# Reshaping a minibinder against a DUF2442 protein

The target, a DUF2442 domain-containing protein from unclassified Bacteroidota: MKNIKIEGFWNIIPKIKKISFHIKGKIQVDFEDGRSIIIPLLYFPSIKKLNTKERKKWYLFGNGFSFEDSNEVFHIEQILGNFQKYKHETK

The starting design, a 74-residue minibinder: SKEEVEKTKKKIRKNVKRFQELKKQPQTPEVKKEARALKKEIGIDWFFLYDNYGDDEDVRLFLDEVDQLMQNAQ

The target's site includes a hydrophobic strand, Tyr59 to Phe61, followed by Gly62 and Asn63. Nearby are an acidic loop from Glu68 to Glu72, a loop bearing Ile13, Pro14 and Lys15, and a tail around Lys85. The starting binder meets it mainly through helices 2 and 3.

Nothing here was tested at the bench: all structures and effects on binding are model predictions. Each variant changes the template, meaning the best binder so far, and is compared with it.

1. Does the Ile42→Met/Met70→Phe variant hold on to the target more tightly? Result: seemingly not; its predicted grip loosens sharply. In the template, Ile42 on helix 2 and Met70 on helix 3 both rest against target Phe61, and Met70 also meets target Val73. The variant has no reliable pose to inspect. The replacements are still hydrophobic, so shape may be the problem.

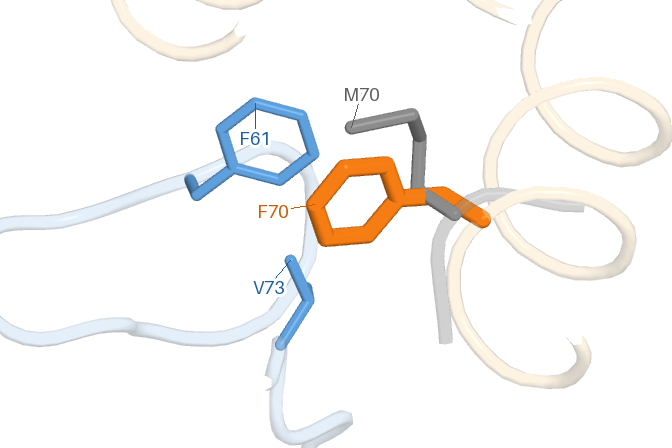
Met70→Phe beside target Phe61 and Val73, overlaid on the earlier design's pose, with the old side chain gray, the new one orange and target residues blue. Dashes in these pictures mark polar contacts in a single prediction; some don't hold up in repeat predictions, and the text doesn't count them.

2. Is Arg36→Phe/Gln68→Arg a better, worse or equivalent binder? Result: a worse binder, by prediction. On helix 2, Arg36 forms a salt bridge with target Asp69, whereas phenylalanine merely lies against target Glu68, a poor match for an oily ring. On helix 3, the new Arg68 keeps glutamine's contact with target Tyr86 but not Lys85. Binder Lys40 also loses its salt bridge, and binder Asn72 its hydrogen bonds to the target's tail.

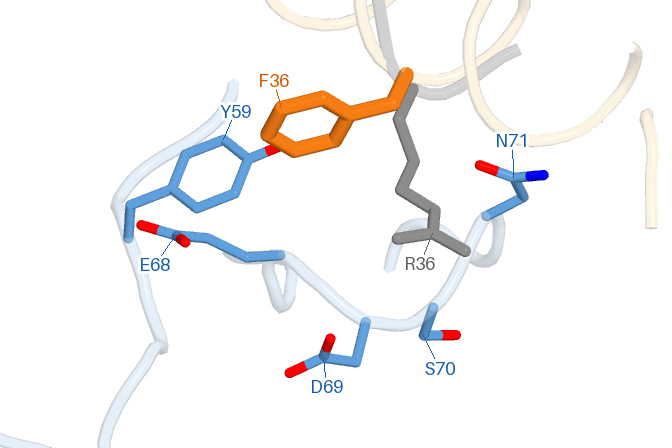
Arg36→Phe near target Glu68 and Asp69.

3. What is the net effect of Arg36→Lys/Lys39→Ala? Result: a large predicted loss in binding. Lysine preserves the charge at 36, but alanine strips away helix 2's Lys39, which hydrogen-bonds to target Ser66 and the backbone of target Phe67 and Ser70. That looks the likelier cause, although the model cannot place this variant with confidence.

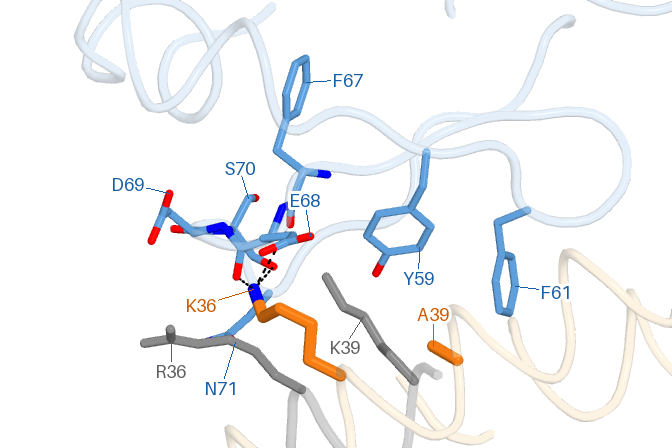
Arg36→Lys/Lys39→Ala with target Phe67, Glu68, Asp69 and Ser70.

4. Does Lys39→Met/Asn72→Phe tighten the hold? Result: seemingly not; the modelled grip is far weaker. Methionine has roughly lysine's reach and settles against target Phe61 and Asn71, but it lacks the amino group that made the hydrogen bonds. On helix 3, phenylalanine gives up Asn72's bonds to the backbone of target Lys85 and Lys87, only grazing the latter. Greasy contact appears a poor substitute for these polar links.

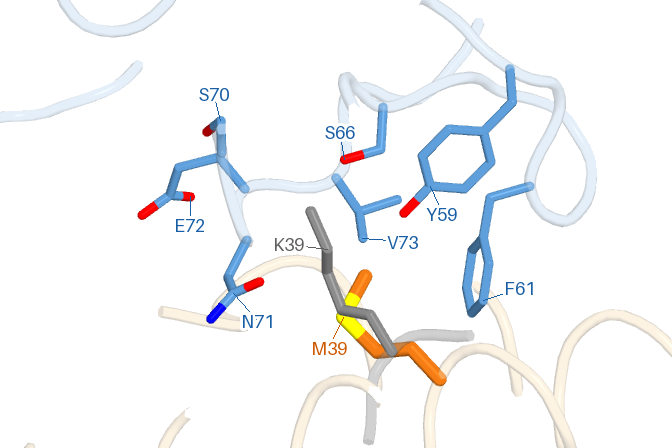
Lys39→Met among target Phe61, Ser66, Ser70 and Asn71.

5. How does Lys17→Glu/Trp46→Leu rate: better, worse or equivalent? Result: a better predicted binder, and the new template. On helix 2, Trp46 lay over target Gly62 and Asn63, while the smaller leucine meets target Phe61. The pose shifts: binder Gly43 gains a backbone-to-backbone hydrogen bond with target Gly62, and binder Tyr50 bonds to target Pro14's backbone, while binder Lys23 releases the acidic loop. Removing bulk plausibly lets the helix seat more closely. Position 17, on helix 1, has no steady contact either way, but its contribution cannot be excluded.

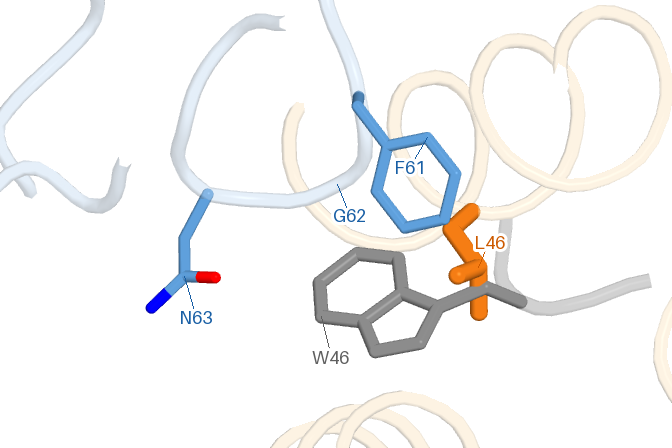
Trp46→Leu beside target Phe61, Gly62 and Asn63.

6. What does Leu46→Met/Asp51→Arg do to binding overall? Result: a net loss is predicted. Methionine keeps the contact with target Phe61. On helix 2, arginine retains Asp51's backbone hydrogen bond to target Lys15 but swaps the salt bridge with that lysine for one with target Glu32. Placing two positive charges together may cost more than the new bridge returns.

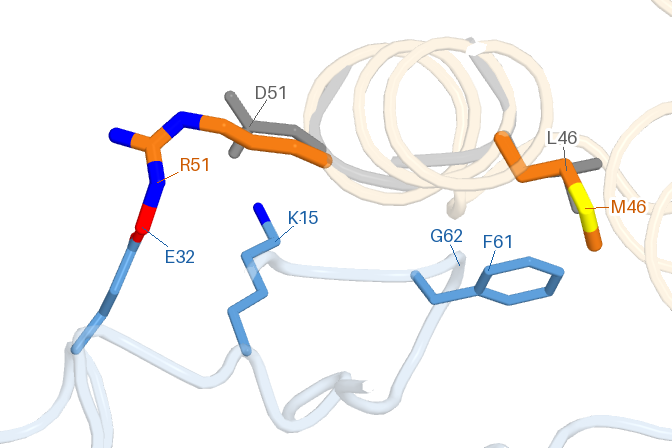
Leu46→Met/Asp51→Arg with target Lys15, Glu32, Phe61 and Gly62.

7. Does the Leu46→Ala/Gly54→Ala variant cling more tightly? Result: seemingly not; its computed grip loosens. Ala46 no longer reaches target Phe61 and only brushes Gly62. In the loop after helix 2, Ala54 adds contact with target Ile13, but binder Asp51 stops packing against target Lys15. Position 46 appears to need enough side chain to reach the ring.

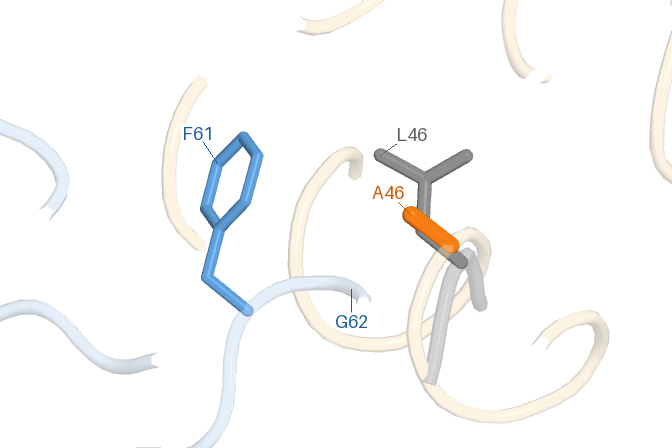
Leu46→Ala near target Phe61 and Gly62.

8. Is Lys39→Asn/Gly43→Val better, worse or equivalent? Result: a far worse binder in the model. Lys39 now hydrogen-bonds to target Tyr59, Ser66 and the Ser70 backbone, whereas the shorter asparagine hardly reaches target Asn71. Valine replaces Gly43's backbone bond to target Gly62 with packing against target Val73, and the binder adopts a different pose. A branched side chain probably cannot fit where the backbones met.

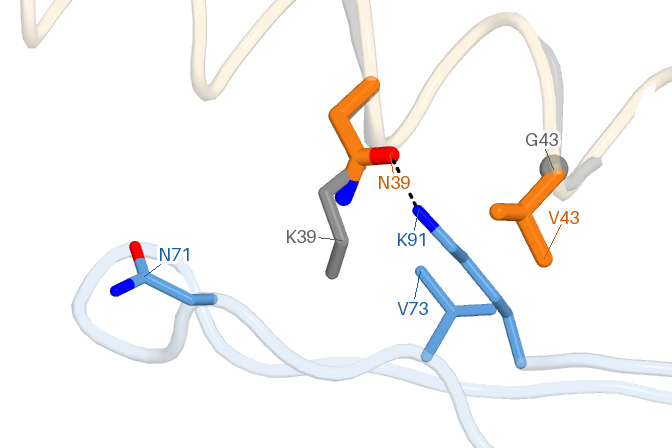
Lys39→Asn/Gly43→Val with target Asn71 and Val73, the old binder overlaid on the new pose.

9. What is the net effect of Phe47→Leu/Gln74→Phe? Result: a large loss in predicted binding. On helix 2, leucine still contacts target Leu60, though with less surface to offer than a ring. At the binder's C-terminus, phenylalanine stays against target Asn71 but cannot make glutamine's hydrogen bond to its backbone. Binder Tyr50 also leaves target Gly62, and new packing elsewhere apparently fails to compensate.

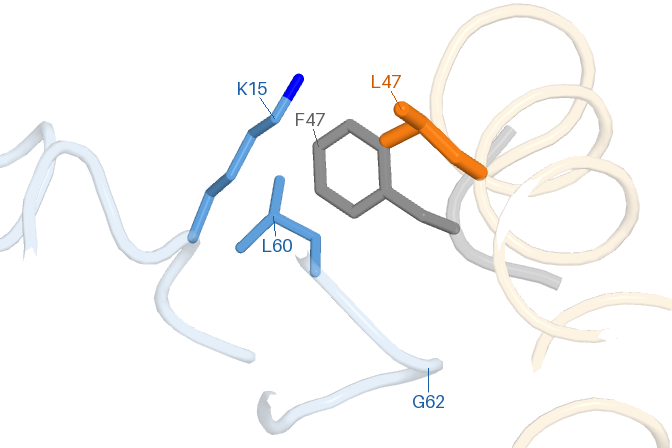
Phe47→Leu near target Lys15, Leu60 and Gly62.

10. Does Gly54→Met/Asp64→His give a firmer hold? Result: seemingly not; the predicted grip slackens. Methionine packs against target Ile13, which glycine only skimmed, and position 64 on helix 3 has no steady contact before or after. The contacts do not explain the decline. Since the variant with Ala54 also fell behind, the loop may need glycine's flexibility.

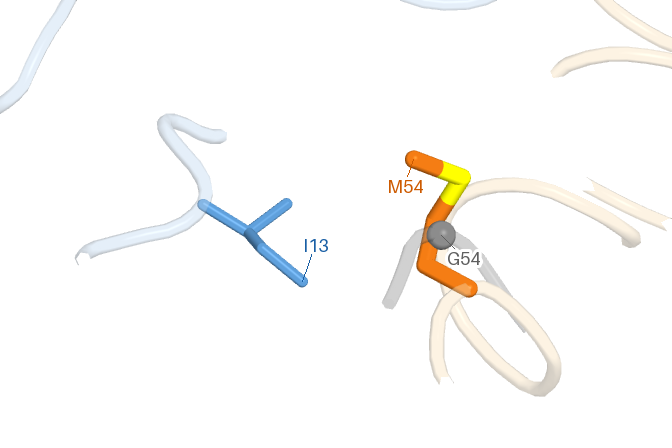
Gly54→Met beside target Ile13.

11. Where does Ile44→Leu/Phe47→Tyr stand: better, worse or equivalent? Result: a better binder by prediction, so both changes join the template. Position 44, on helix 2, only grazes target Leu60 with either residue. Tyrosine keeps phenylalanine's contact with target Leu60 and extends to Gly62, which binder Leu63 now touches too. A ring may lie well over glycine's exposed backbone, though leucine's greater liking for helices could also help at 44.

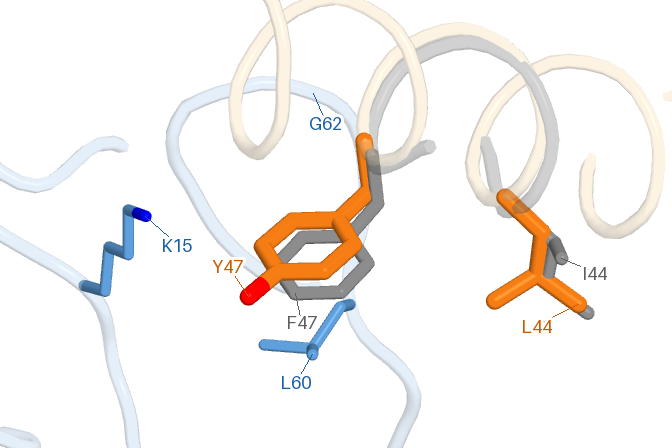
Ile44→Leu/Phe47→Tyr with target Lys15, Leu60 and Gly62.

12. How does Lys40→His/Asp55→Ala affect binding on balance? Result: a net loss in the model. On helix 2, histidine still touches target Tyr59 and Glu68, but Lys40's salt bridge to Glu68 is gone, probably because histidine is shorter and mostly neutral. In the loop, alanine keeps only a trace of Asp55's contact with target Ile13.

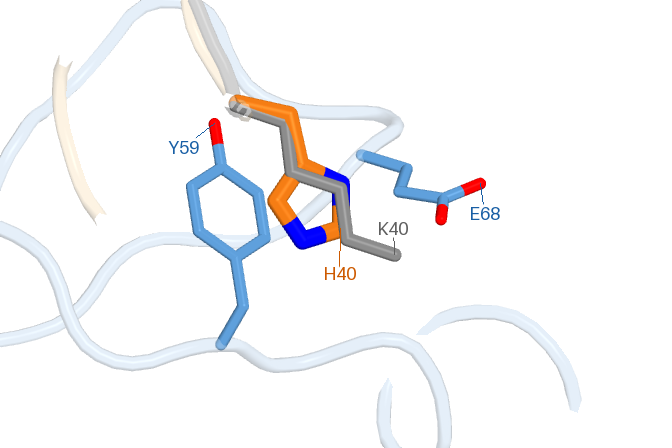
Lys40→His beside target Tyr59 and Glu68.

13. Does the Lys39→Glu/Leu63→His variant grip more tightly? Result: seemingly not; its predicted hold is much weaker. No dependable pose emerges. Glutamate would bring negative charge to the oxygen atoms that accepted Lys39's hydrogen bonds, beside the target's acidic loop. Histidine also puts a polar ring where helix 3's Leu63 covered target Gly62.

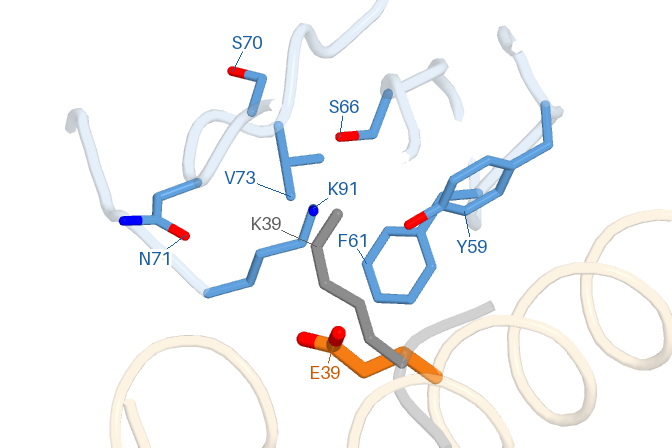
Lys39→Glu among target Tyr59, Phe61, Ser66, Ser70 and Asn71.

14. Is Arg36→Trp/Asp64→Gln a better, worse or equivalent binder? Result: far worse, as computed. Tryptophan contacts target Glu68 as arginine did, but offers no positive charge. In this template Asp64 forms a salt bridge with target Lys85, which neutral glutamine scarcely reaches. Binder Tyr47 also slips off target Gly62. Poorer charge matching at both positions is a plausible explanation.

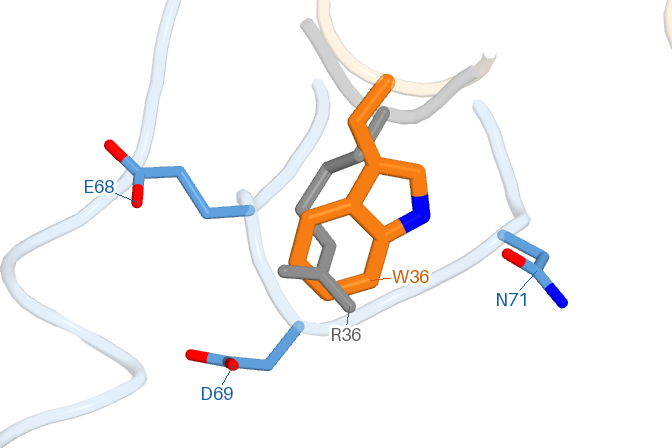
Arg36→Trp near target Glu68, Asp69 and Asn71.

15. What is the net effect of Gly43→Arg/Leu63→Met? Result: a steep predicted loss in binding. Arginine packs against target Tyr59 and Phe61 and forms a salt bridge with Glu68, while methionine spans target Gly62 and Asn63. However, the pose shifts, the backbone bond at 43 disappears, and binder Lys39 and Lys40 both lose target Tyr59. Lys40 also loses its bridge to target Glu68, so the arginine seems largely to displace existing interactions.

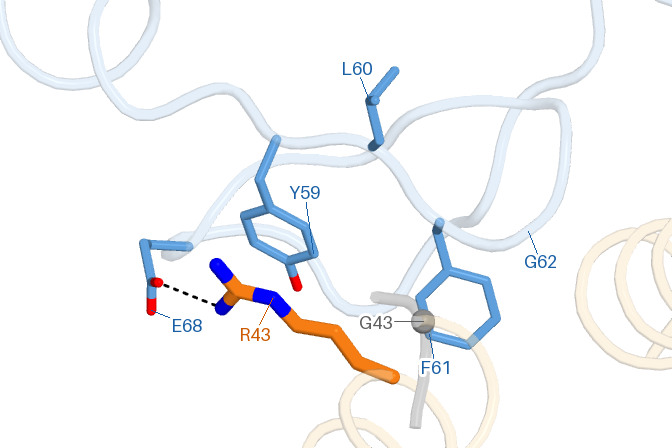
Gly43→Arg with target Tyr59, Phe61, Gly62 and Glu68.

16. Does Tyr50→Arg/Asp51→Arg strengthen the hold? Result: seemingly not; the modelled grip loosens greatly. Tyr50, on helix 2, nestles among target Ile13, Pro14, Gly62, Asn63 and Ile76. Arg50 adds hydrogen bonds but gives up the packing on Pro14, Gly62 and Ile76, while Arg51 makes no lasting contact. Binder Gly43, Tyr47 and Leu63 all let go of target Gly62. The hollow probably prefers a ring, and target Lys15 may repel the added charges.

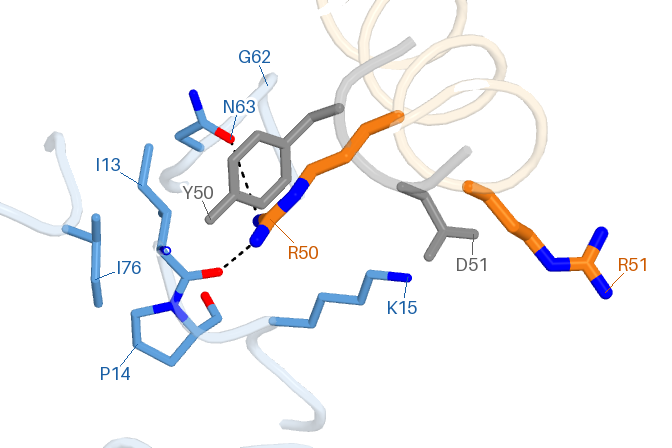
Tyr50→Arg/Asp51→Arg with target Ile13, Pro14, Lys15, Gly62, Asn63 and Ile76.

The best design is variant 11, carrying Lys17→Glu/Ile44→Leu/Trp46→Leu/Phe47→Tyr. It is predicted to bind far better than the start, with a confidently modelled interface.

Its sequence: SKEEVEKTKKKIRKNVERFQELKKQPQTPEVKKEARALKKEIGLDLYFLYDNYGDDEDVRLFLDEVDQLMQNAQ

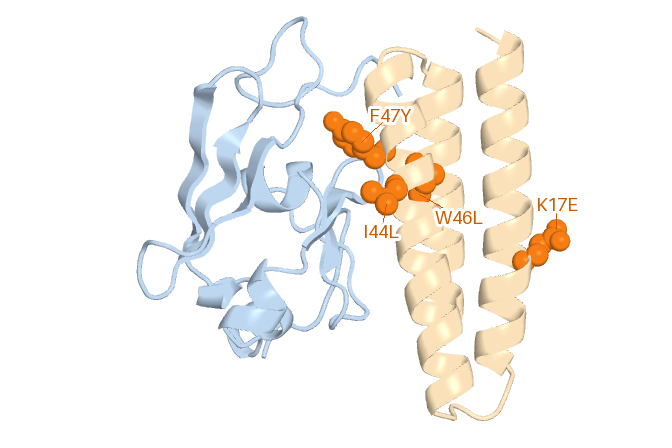
The final complex, with the target pale blue, the binder pale orange and side chains that differ from the start as orange spheres.

What does this target want? Changes always came in pairs, so single-position preferences are inferences, but the predictions favor an interface built on helix 2. At its center, glycine at 43 lets the backbone bond to target Gly62. A mid-sized leucine at 46 meets target Phe61, and tyrosines at 47 and 50 cover target Leu60, Gly62 and the hollow by Pro14, supported by binder Leu63.

Around that center, the predictions favor matched polar partners: lysine at 39 for its hydrogen bonds, arginine at 36 and lysine at 40 facing target Glu68, and aspartates at 51 and 64 facing target Lys15 and Lys85. They argue against replacing Lys39, adding a side chain at 43 or 54, putting aromatic rings at 36, or setting positive charge beside target Lys15.